# Nanobody recognition of a *Rhizoctonia solani* inhibitor I9 domain-containing protein

Target, the inhibitor I9 domain-containing protein: MQPACVSITKAEDKPIADSYLVKLKEGADVEGHLDWIQGQSRKYTGTLYKCKVEYRYENIRGYAAYLSGPALDELTKRDDVQAIYENCEVEPETTE

Starting nanobody, numbered sequentially along the chain: QVQLVESGGSLVQPGGSLRLSCAASGRTSIVKTMGWFRQAPGKEREFVAAIILKIGGTNYADSAKGRFTLSRDNTKNTVYLQMNSLKPDDTAVYYCAASRANKLYTDGSRYAYWGQGTQVTVSS

The predicted pose of the binder on its target:
């Protein structure tokens, strides 16, 4: 039985292209997960697909990464992922 | 648009602890990252710590690691900096800063909103 894919939470503001915040489940092997990401990155070398960790957080089991296409799809299927959020930013108001 | 108010700065003895608070008000939905910077007399302002409000991820300057803990209360739009094992070198005005992006910037120029600062003094 395949587990359901993790839903990607849509950004409330302007999404940053291919940028995601990822949180892993309690008890997850963060080092093993990051090694897996590195393996995925090598798999897509020379393609247009992105798979690159931008930043790992110090206090939680989480990271920011650029992910697209099959790299993102495979991430949503992992058992150790708690949540995936579209990264975003808010543009300044121009009329003030 | 966004106002940041720091509190909790005080005079403490070396080895002591202090908890700083920074409350955001106004258009708080645009605040994605909050952080702390500090400036000692005659020195440049330096990064202390920052937190992504959405997921609670943090980063610390080397001088803060192991002694300072940054946390959040999103229901109050407030972040807290718990400072333990304080040393005279920690004496500075501590500034709260906020950014519209979900990124942990250590460069203060990337933060659009700033508080007025709270003084922390560590001396015997």
């Amino acid at each position: 039985m395949q587990p359901a894919c993790v839903s990607i939470t849509k950004a409330e503001d302007k999404p940053i292209a291919d940028s995601y915040l990822v949180k892993l489940k309690e008890g997850a092997d963060v080092e093993g997960h990051l090694d897996w990401i590195q393996g995925q990155s090598r798999k897509y070398t020379g393609t247009l697909y992105k798979c690159k960790v931008e930043y790992r957080y110090e206090n939680i089991r989480g990271y920011a990464a650029y992910l697209s296409g099959p790299a993102l799809d495979e991430l949503t299927k992992r058992d150790d992922v708690q949540a995936i959020y579209e990264n975003c930013e808010v543009e300044p108001e121009t009329t003030e | 648009q966004v106002q940041l108010v720091e509190s909790g700065g005080s005079l403490v003895q070396p080895g002591g602890s202090l908890r700083l608070s920074c409350a955001a008000s106004g258009r708080t939905s645009i605040v994605k990252t909050m952080g702390w910077f500090r400036q000692a007399p005659g020195k440049e302002r330096e990064f202390v710590a920052a937190i992504i409000l959405k997921i609670g991820g943090t980063n610390y300057a080397d001088s803060a690691k192991g002694r300072f803990t940054l946390s959040r209360d999103n229901t109050k739009n407030t972040v807290y900096l718990q400072m333990n094992s304080l040393k005279p070198d920690d004496t500075a005005v501590y500034y709260c800063a906020a950014s519209r992006a979900n990124k942990l910037y250590t460069d203060g120029s990337r933060y659009a909103y700033w508080g007025q600062g709270t003084q922390v003094t560590v001396s015997s």

All structures, and all verdicts on whether a swap helps or harms binding, are computed rather than measured.

## Round 1: Thr58Tyr

The Thr58Tyr variant's predicted grip on the target is looser than the starting design's. Thr58, in the binder's CDR2, pairs backbone to backbone with target Glu58, and both hydrogen-bonds to and rests against target Asn59. With tyrosine, no reliable binding arrangement emerges, perhaps because the ring is too bulky for this close approach.

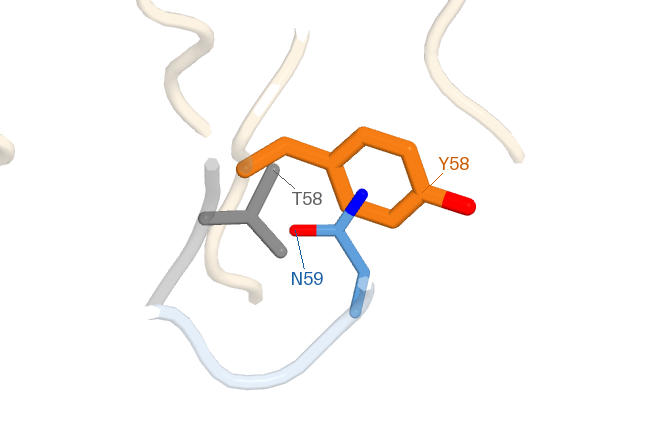
Thr58Tyr beside target Asn59, with the old side chain gray, the new one orange and target residues blue. Only one of the repeated predictions is pictured each time, with dashes for its possible hydrogen bonds; some don't hold up in repeat predictions, and the text doesn't count them.

## Round 2: Ile55Leu

The binder with Ile55Leu should bind less avidly than the incumbent, still the starting design. Ile55 of CDR2 lies on a hydrophobic patch formed by target Leu21, Tyr57, Ile60 and Tyr85. Leucine is the same size but branches farther from the backbone, and its placement is uncertain. Shape seems to matter in this version of the loop.

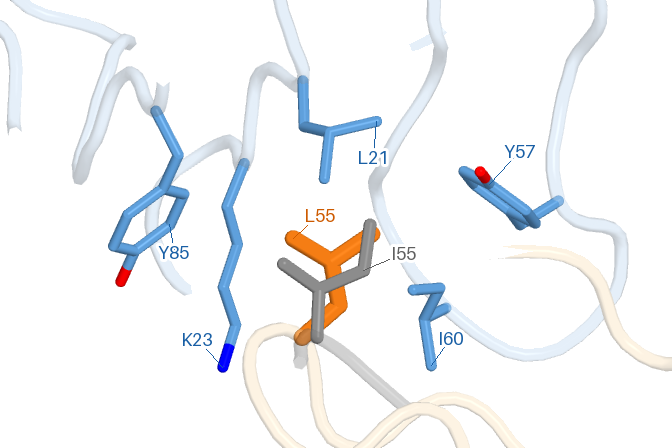
Ile55Leu with target Leu21, Lys23, Tyr57, Ile60 and Tyr85.

## Round 3: Ile30Ser

The Ile30Ser variant shows better predicted binding and becomes the incumbent. In CDR1, isoleucine leans on target Val90, whereas serine only grazes it. The contacts do not explain the gain, but a large hydrophobic side chain appears unnecessary here.

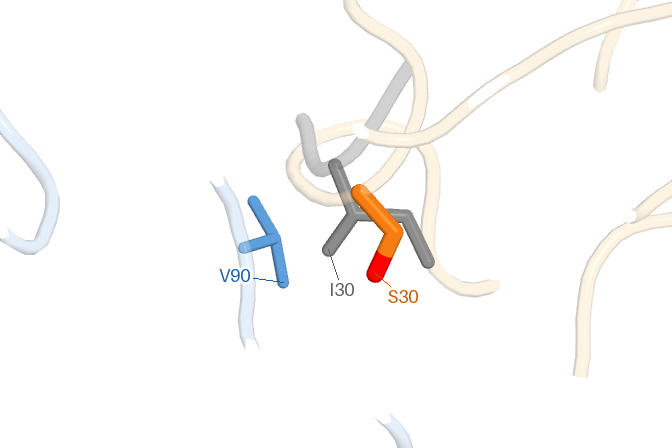
Ile30Ser next to target Val90.

## Round 4: Asn59Arg

With Asn59Arg, the modelled grip is tighter, and the swap is kept. In the incumbent, this CDR2 asparagine has no lasting contact with the target. Arginine lies against target Tyr55, plausibly because its long chain and flat guanidinium group suit an aromatic neighbor.

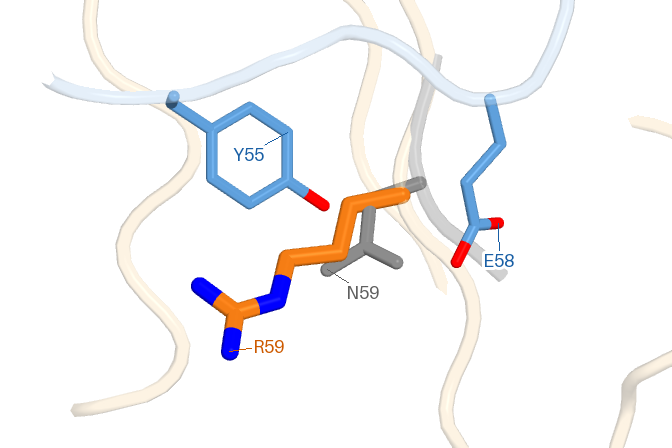
Asn59Arg with target Tyr55 and Glu58.

## Round 5: Ile55Leu

Tried again alongside Ser30 and Arg59, Ile55Leu should bind far less avidly than the incumbent. The binder's isoleucine now touches target Lys23 as well as the hydrophobic patch. Leucine again yields no dependable complex, so the swaps adopted elsewhere have not made it acceptable.

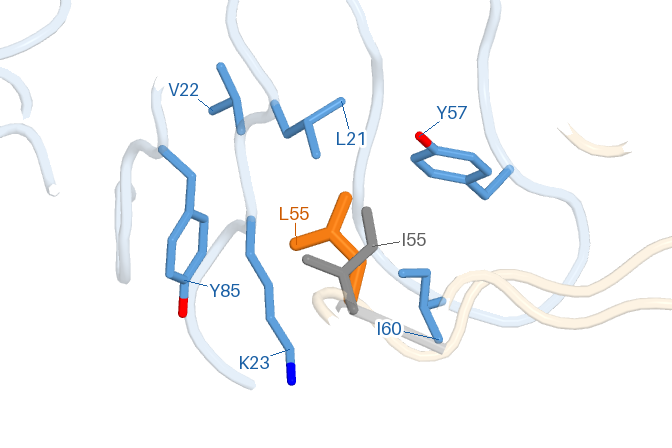
Ile55Leu among target Leu21, Val22, Lys23, Tyr57, Ile60 and Tyr85.

## Round 6: Gly57Phe

The Gly57Phe variant shows much poorer predicted binding. This CDR2 glycine skims target Tyr57, Asn59 and Ile60. The phenylalanine version cannot be placed with confidence, suggesting that any gap here is too small for a ring.

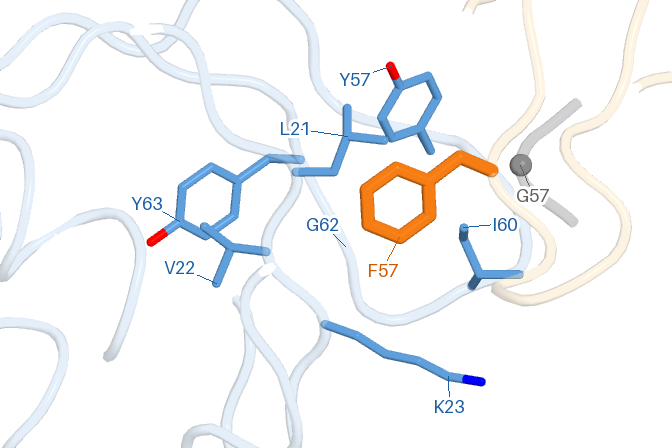
Gly57Phe near target Leu21, Lys23, Tyr57, Ile60 and Tyr63.

## Round 7: Ala101Ser

Ala101Ser leaves the computed grip much looser. The CDR3 alanine nestles against target Glu89, while serine only brushes Glu89 and Cys88. Binder Ser30 gains contact with target Val90, but that does not compensate. A hydroxyl that finds no partner may be costly where a methyl group fits snugly.

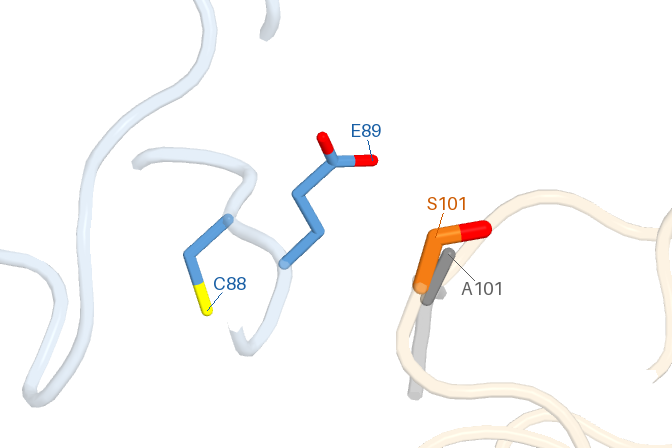
Ala101Ser beside target Cys88 and Glu89.

## Round 8: Arg100Asn

The binder with Arg100Asn is expected to bind far less avidly than the incumbent. Arg100 of CDR3 hydrogen-bonds to the backbone of target Val90 and covers Val90 and Pro92. Asparagine preserves the bonds and the Val90 contact, and binder Ser30 also meets Val90, but Pro92 is lost. Arginine's reach probably matters, and so may its charge on this acidic stretch of the target.

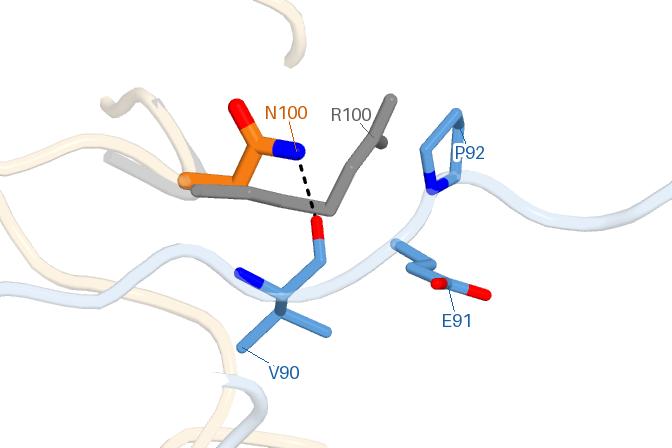
Arg100Asn along target Val90, Glu91 and Pro92.

## Round 9: Ile52Gln + Gly56Ser + Gly57Pro

This CDR2 variant shows much poorer predicted binding. In the incumbent, binder Ile52 rests on target Tyr57, the backbone of binder Gly56 bonds to target Asn59, and binder Gly57 lightly touches the same region. The variant has no trustworthy docked arrangement. Lost hydrophobic contact or a stiffer loop could be responsible, and no single swap can be blamed.

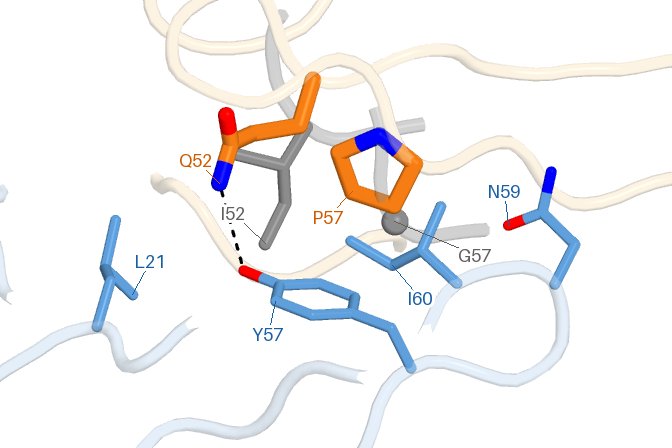
Ile52Gln and Gly57Pro with target Leu21, Tyr57, Asn59 and Ile60.

## Round 10: Lys32His

The Lys32His variant's predicted grip is much looser. Lys32, in CDR1, forms a salt bridge with target Asp13 and lies against target Val90. Histidine is shorter and mostly uncharged at neutral pH, which may be why no convincing complex forms.

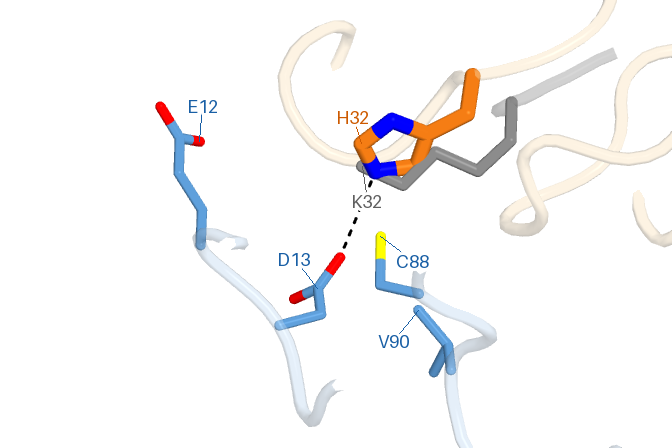
Lys32His with target Glu12, Asp13, Cys88 and Val90.

## Round 11: Gly56Gln

Gly56Gln should make the binder far less avid than the incumbent. The CDR2 backbone bond to target Asn59 survives, and binder Ser30 and Thr58 pick up contacts with target Val90 and Glu58, respectively. However, binder Arg27 loses its salt bridge to target Glu93, and binder Ile55 leaves target Ile60. Glycine may permit a loop shape that glutamine disturbs.

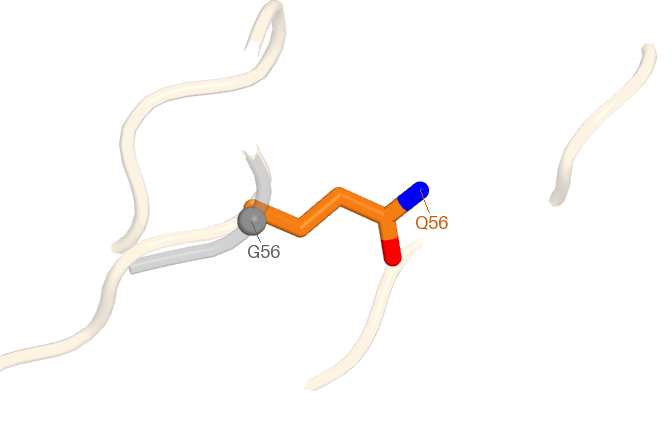
Gly56Gln, with no target residue near enough to be drawn.

## Round 12: Arg59Gly

The Arg59Gly variant shows poorer computed binding. Without its side chain, this CDR2 position hardly reaches target Tyr55. New backbone bonds from binder Asn102 to target Asn87 and Cys88, and a contact between binder Lys103 and target Ile16, do not make up the difference. Together with round 4, this suggests that covering the tyrosine is worthwhile.

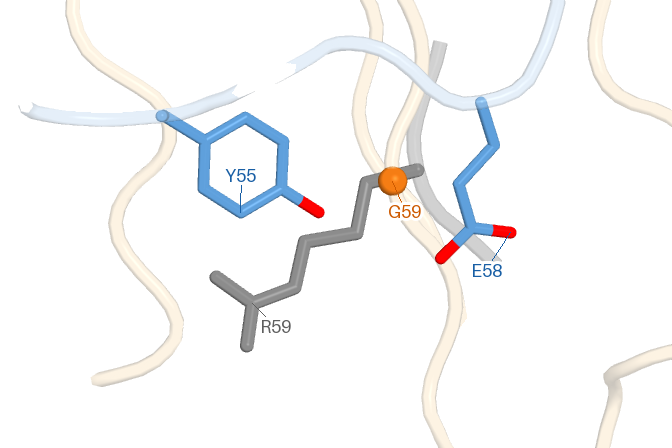
Arg59Gly with target Tyr55 and Glu58.

## Round 13: Asn102Leu

With Asn102Leu, the modelled grip is much looser. The CDR3 asparagine touches target Leu21 and hydrogen-bonds to target Asn87 and the Cys88 backbone. Leucine is similar in size but has no side-chain donor or acceptor, and its binding arrangement is unresolved. The site seems to need a polar group.

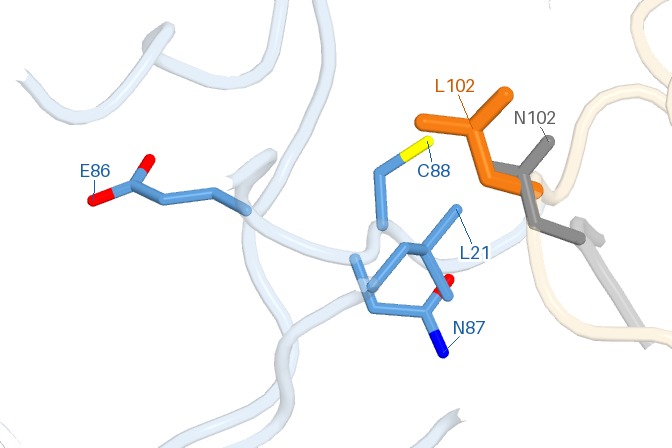
Asn102Leu among target Leu21, Glu86, Asn87 and Cys88.

## Round 14: Ile55Met

The binder with Ile55Met should bind far less avidly than the incumbent. Methionine keeps this CDR2 position's contacts with target Leu21 and Tyr57 but gives up Lys23, Ile60 and Tyr85. An unbranched, flexible chain apparently covers the patch less well than a branched one.

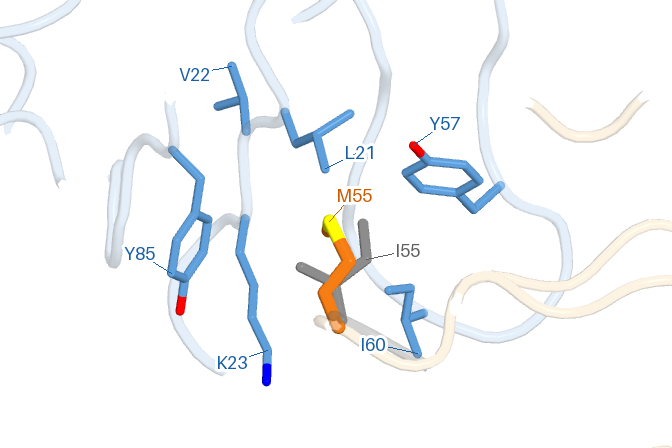
Ile55Met with target Leu21, Val22, Lys23, Tyr57, Ile60 and Tyr85.

## Round 15: Gly57Ala

The Gly57Ala variant shows better predicted binding and takes over as incumbent. An added methyl group turns glycine's glancing contact into real packing against target Tyr57 and Ile60. Given the phenylalanine result, this looks like a small hollow beside CDR2 that alanine fills without crowding.

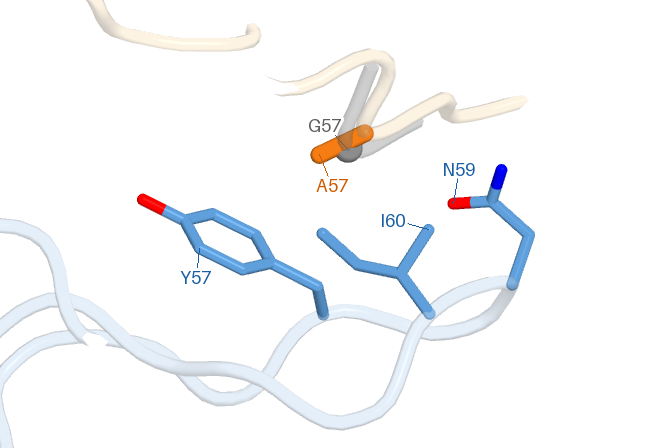
Gly57Ala against target Tyr57, Asn59 and Ile60.

## Round 16: Lys103Ser

Lys103Ser tightens the predicted grip and is carried forward. This CDR3 position trades a salt bridge with target Glu54 for a hydrogen bond to target Asn87, while binder Asn102 loses its own bond to Asn87. Elsewhere, binder Lys54 pairs with target Glu12, Arg27 and Ser30 settle against target Glu93 and Val90, and Ile55 loses target Ile60. The benefit may come from the serine bond or from this wider adjustment.

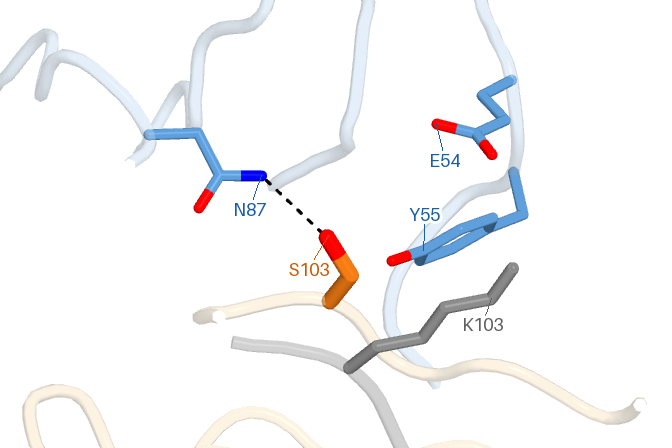
Lys103Ser with target Glu54, Tyr55 and Asn87.

## Round 17: Lys54Phe + Ile55Leu + Thr58Gly

The binder with these CDR2 swaps should bind more avidly than the incumbent, which it replaces. Phe54 gives up lysine's salt bridge to target Glu12, keeps target Tyr85 and adds Leu21. Leu55 retains target Leu21, Tyr57 and Tyr85 and recovers Ile60. Gly58 sheds threonine's side-chain contacts with target Asn59 but preserves the backbone bonds to target Glu58 and Asn59.

No swap can be credited alone. Leucine fared badly by itself in rounds 2 and 5, so its fit probably depends on its neighbors, which now include Phe54, Ala57 and Gly58.

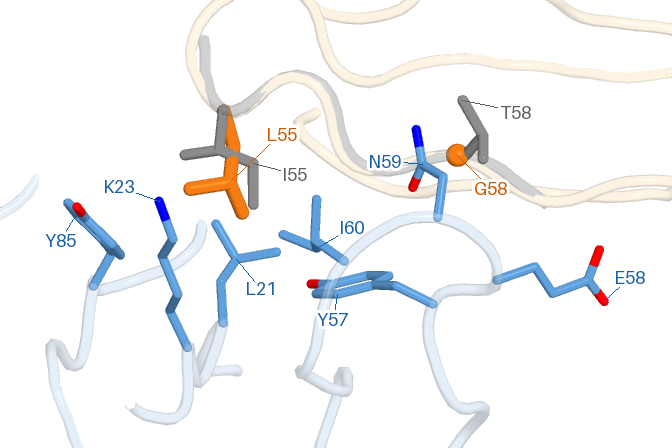
Ile55Leu and Thr58Gly with target Leu21, Tyr57, Glu58, Asn59, Ile60 and Tyr85.

## Round 18: Ala57Leu + Gly58Ile + Leu104Val

This variant shows much poorer predicted binding. The CDR2 swaps enlarge Ala57, which sits against target Tyr57 and Ile60, and Gly58, whose backbone bonds to target Glu58 and Asn59. The CDR3 swap shortens Leu104, which bonds through its backbone to target Tyr55 and covers Tyr55 and Tyr57. No credible complex results. Crowding in CDR2 would fit the earlier rounds, but the effects cannot be separated.

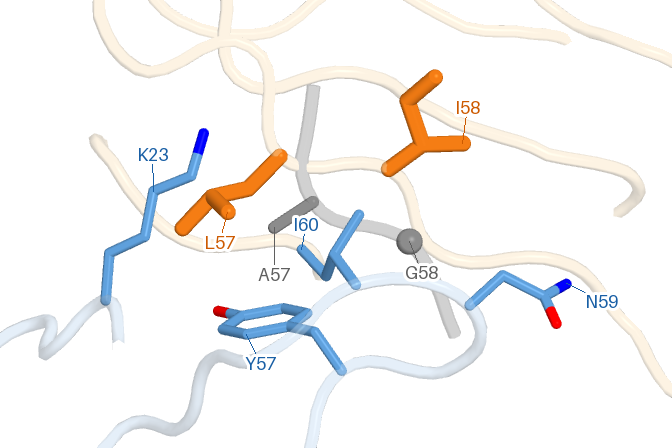
Ala57Leu and Gly58Ile near target Lys23, Tyr57, Asn59 and Ile60.

## The resulting design

The best design is the round 17 variant, carrying Ile30Ser + Lys54Phe + Ile55Leu + Gly57Ala + Thr58Gly + Asn59Arg + Lys103Ser. Its interface is modelled with confidence, and it is predicted to bind far better than the starting nanobody.

Final sequence: QVQLVESGGSLVQPGGSLRLSCAASGRTSSVKTMGWFRQAPGKEREFVAAIILFLGAGRYADSAKGRFTLSRDNTKNTVYLQMNSLKPDDTAVYYCAASRANSLYTDGSRYAYWGQGTQVTVSS

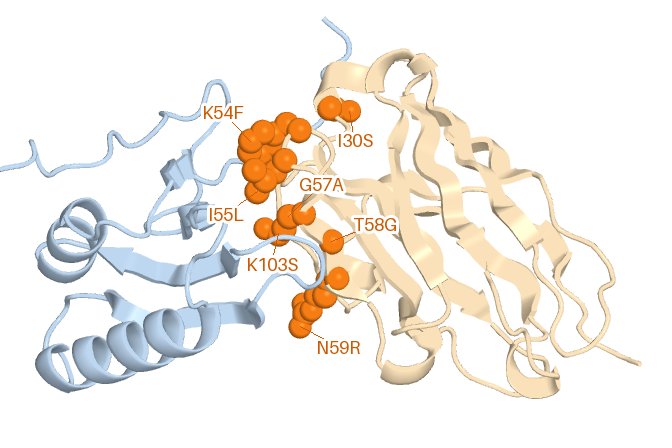
The whole final complex, with the target pale blue, the binder pale orange and side chains that differ from the start as orange spheres.

## What this target wants from a binder

The predictions favor hydrophobic cover for target Leu21, Tyr57, Ile60 and Tyr85, supplied by binder Ile52, Phe54, Leu55 and Ala57. Position 55 does best with a branched side chain matched to its neighbors. Positions 56 to 58 favor small residues, here glycine, alanine and glycine, which let the backbone bond to target Glu58 and Asn59. Binder Arg59 and Leu104 cover target Tyr55, and framework Tyr60 and Lys65 engage target Glu58.

Along the target's stretch from Asn87 to Pro92, the predictions favor a long, basic Arg100, a compact Ala101, and polar Asn102 and Ser103 in CDR3. In CDR1, they favor lysine at 32 opposite target Asp13 and serine over isoleucine at 30.

They disfavor bulk at binder positions 56 to 58, methionine at 55, serine at 101, leucine at 102, and shorter replacements for Lys32, Arg59 or Arg100. Not every salt bridge needs protecting, since those made by binder Lys54 and Lys103 both disappear in designs predicted to bind better.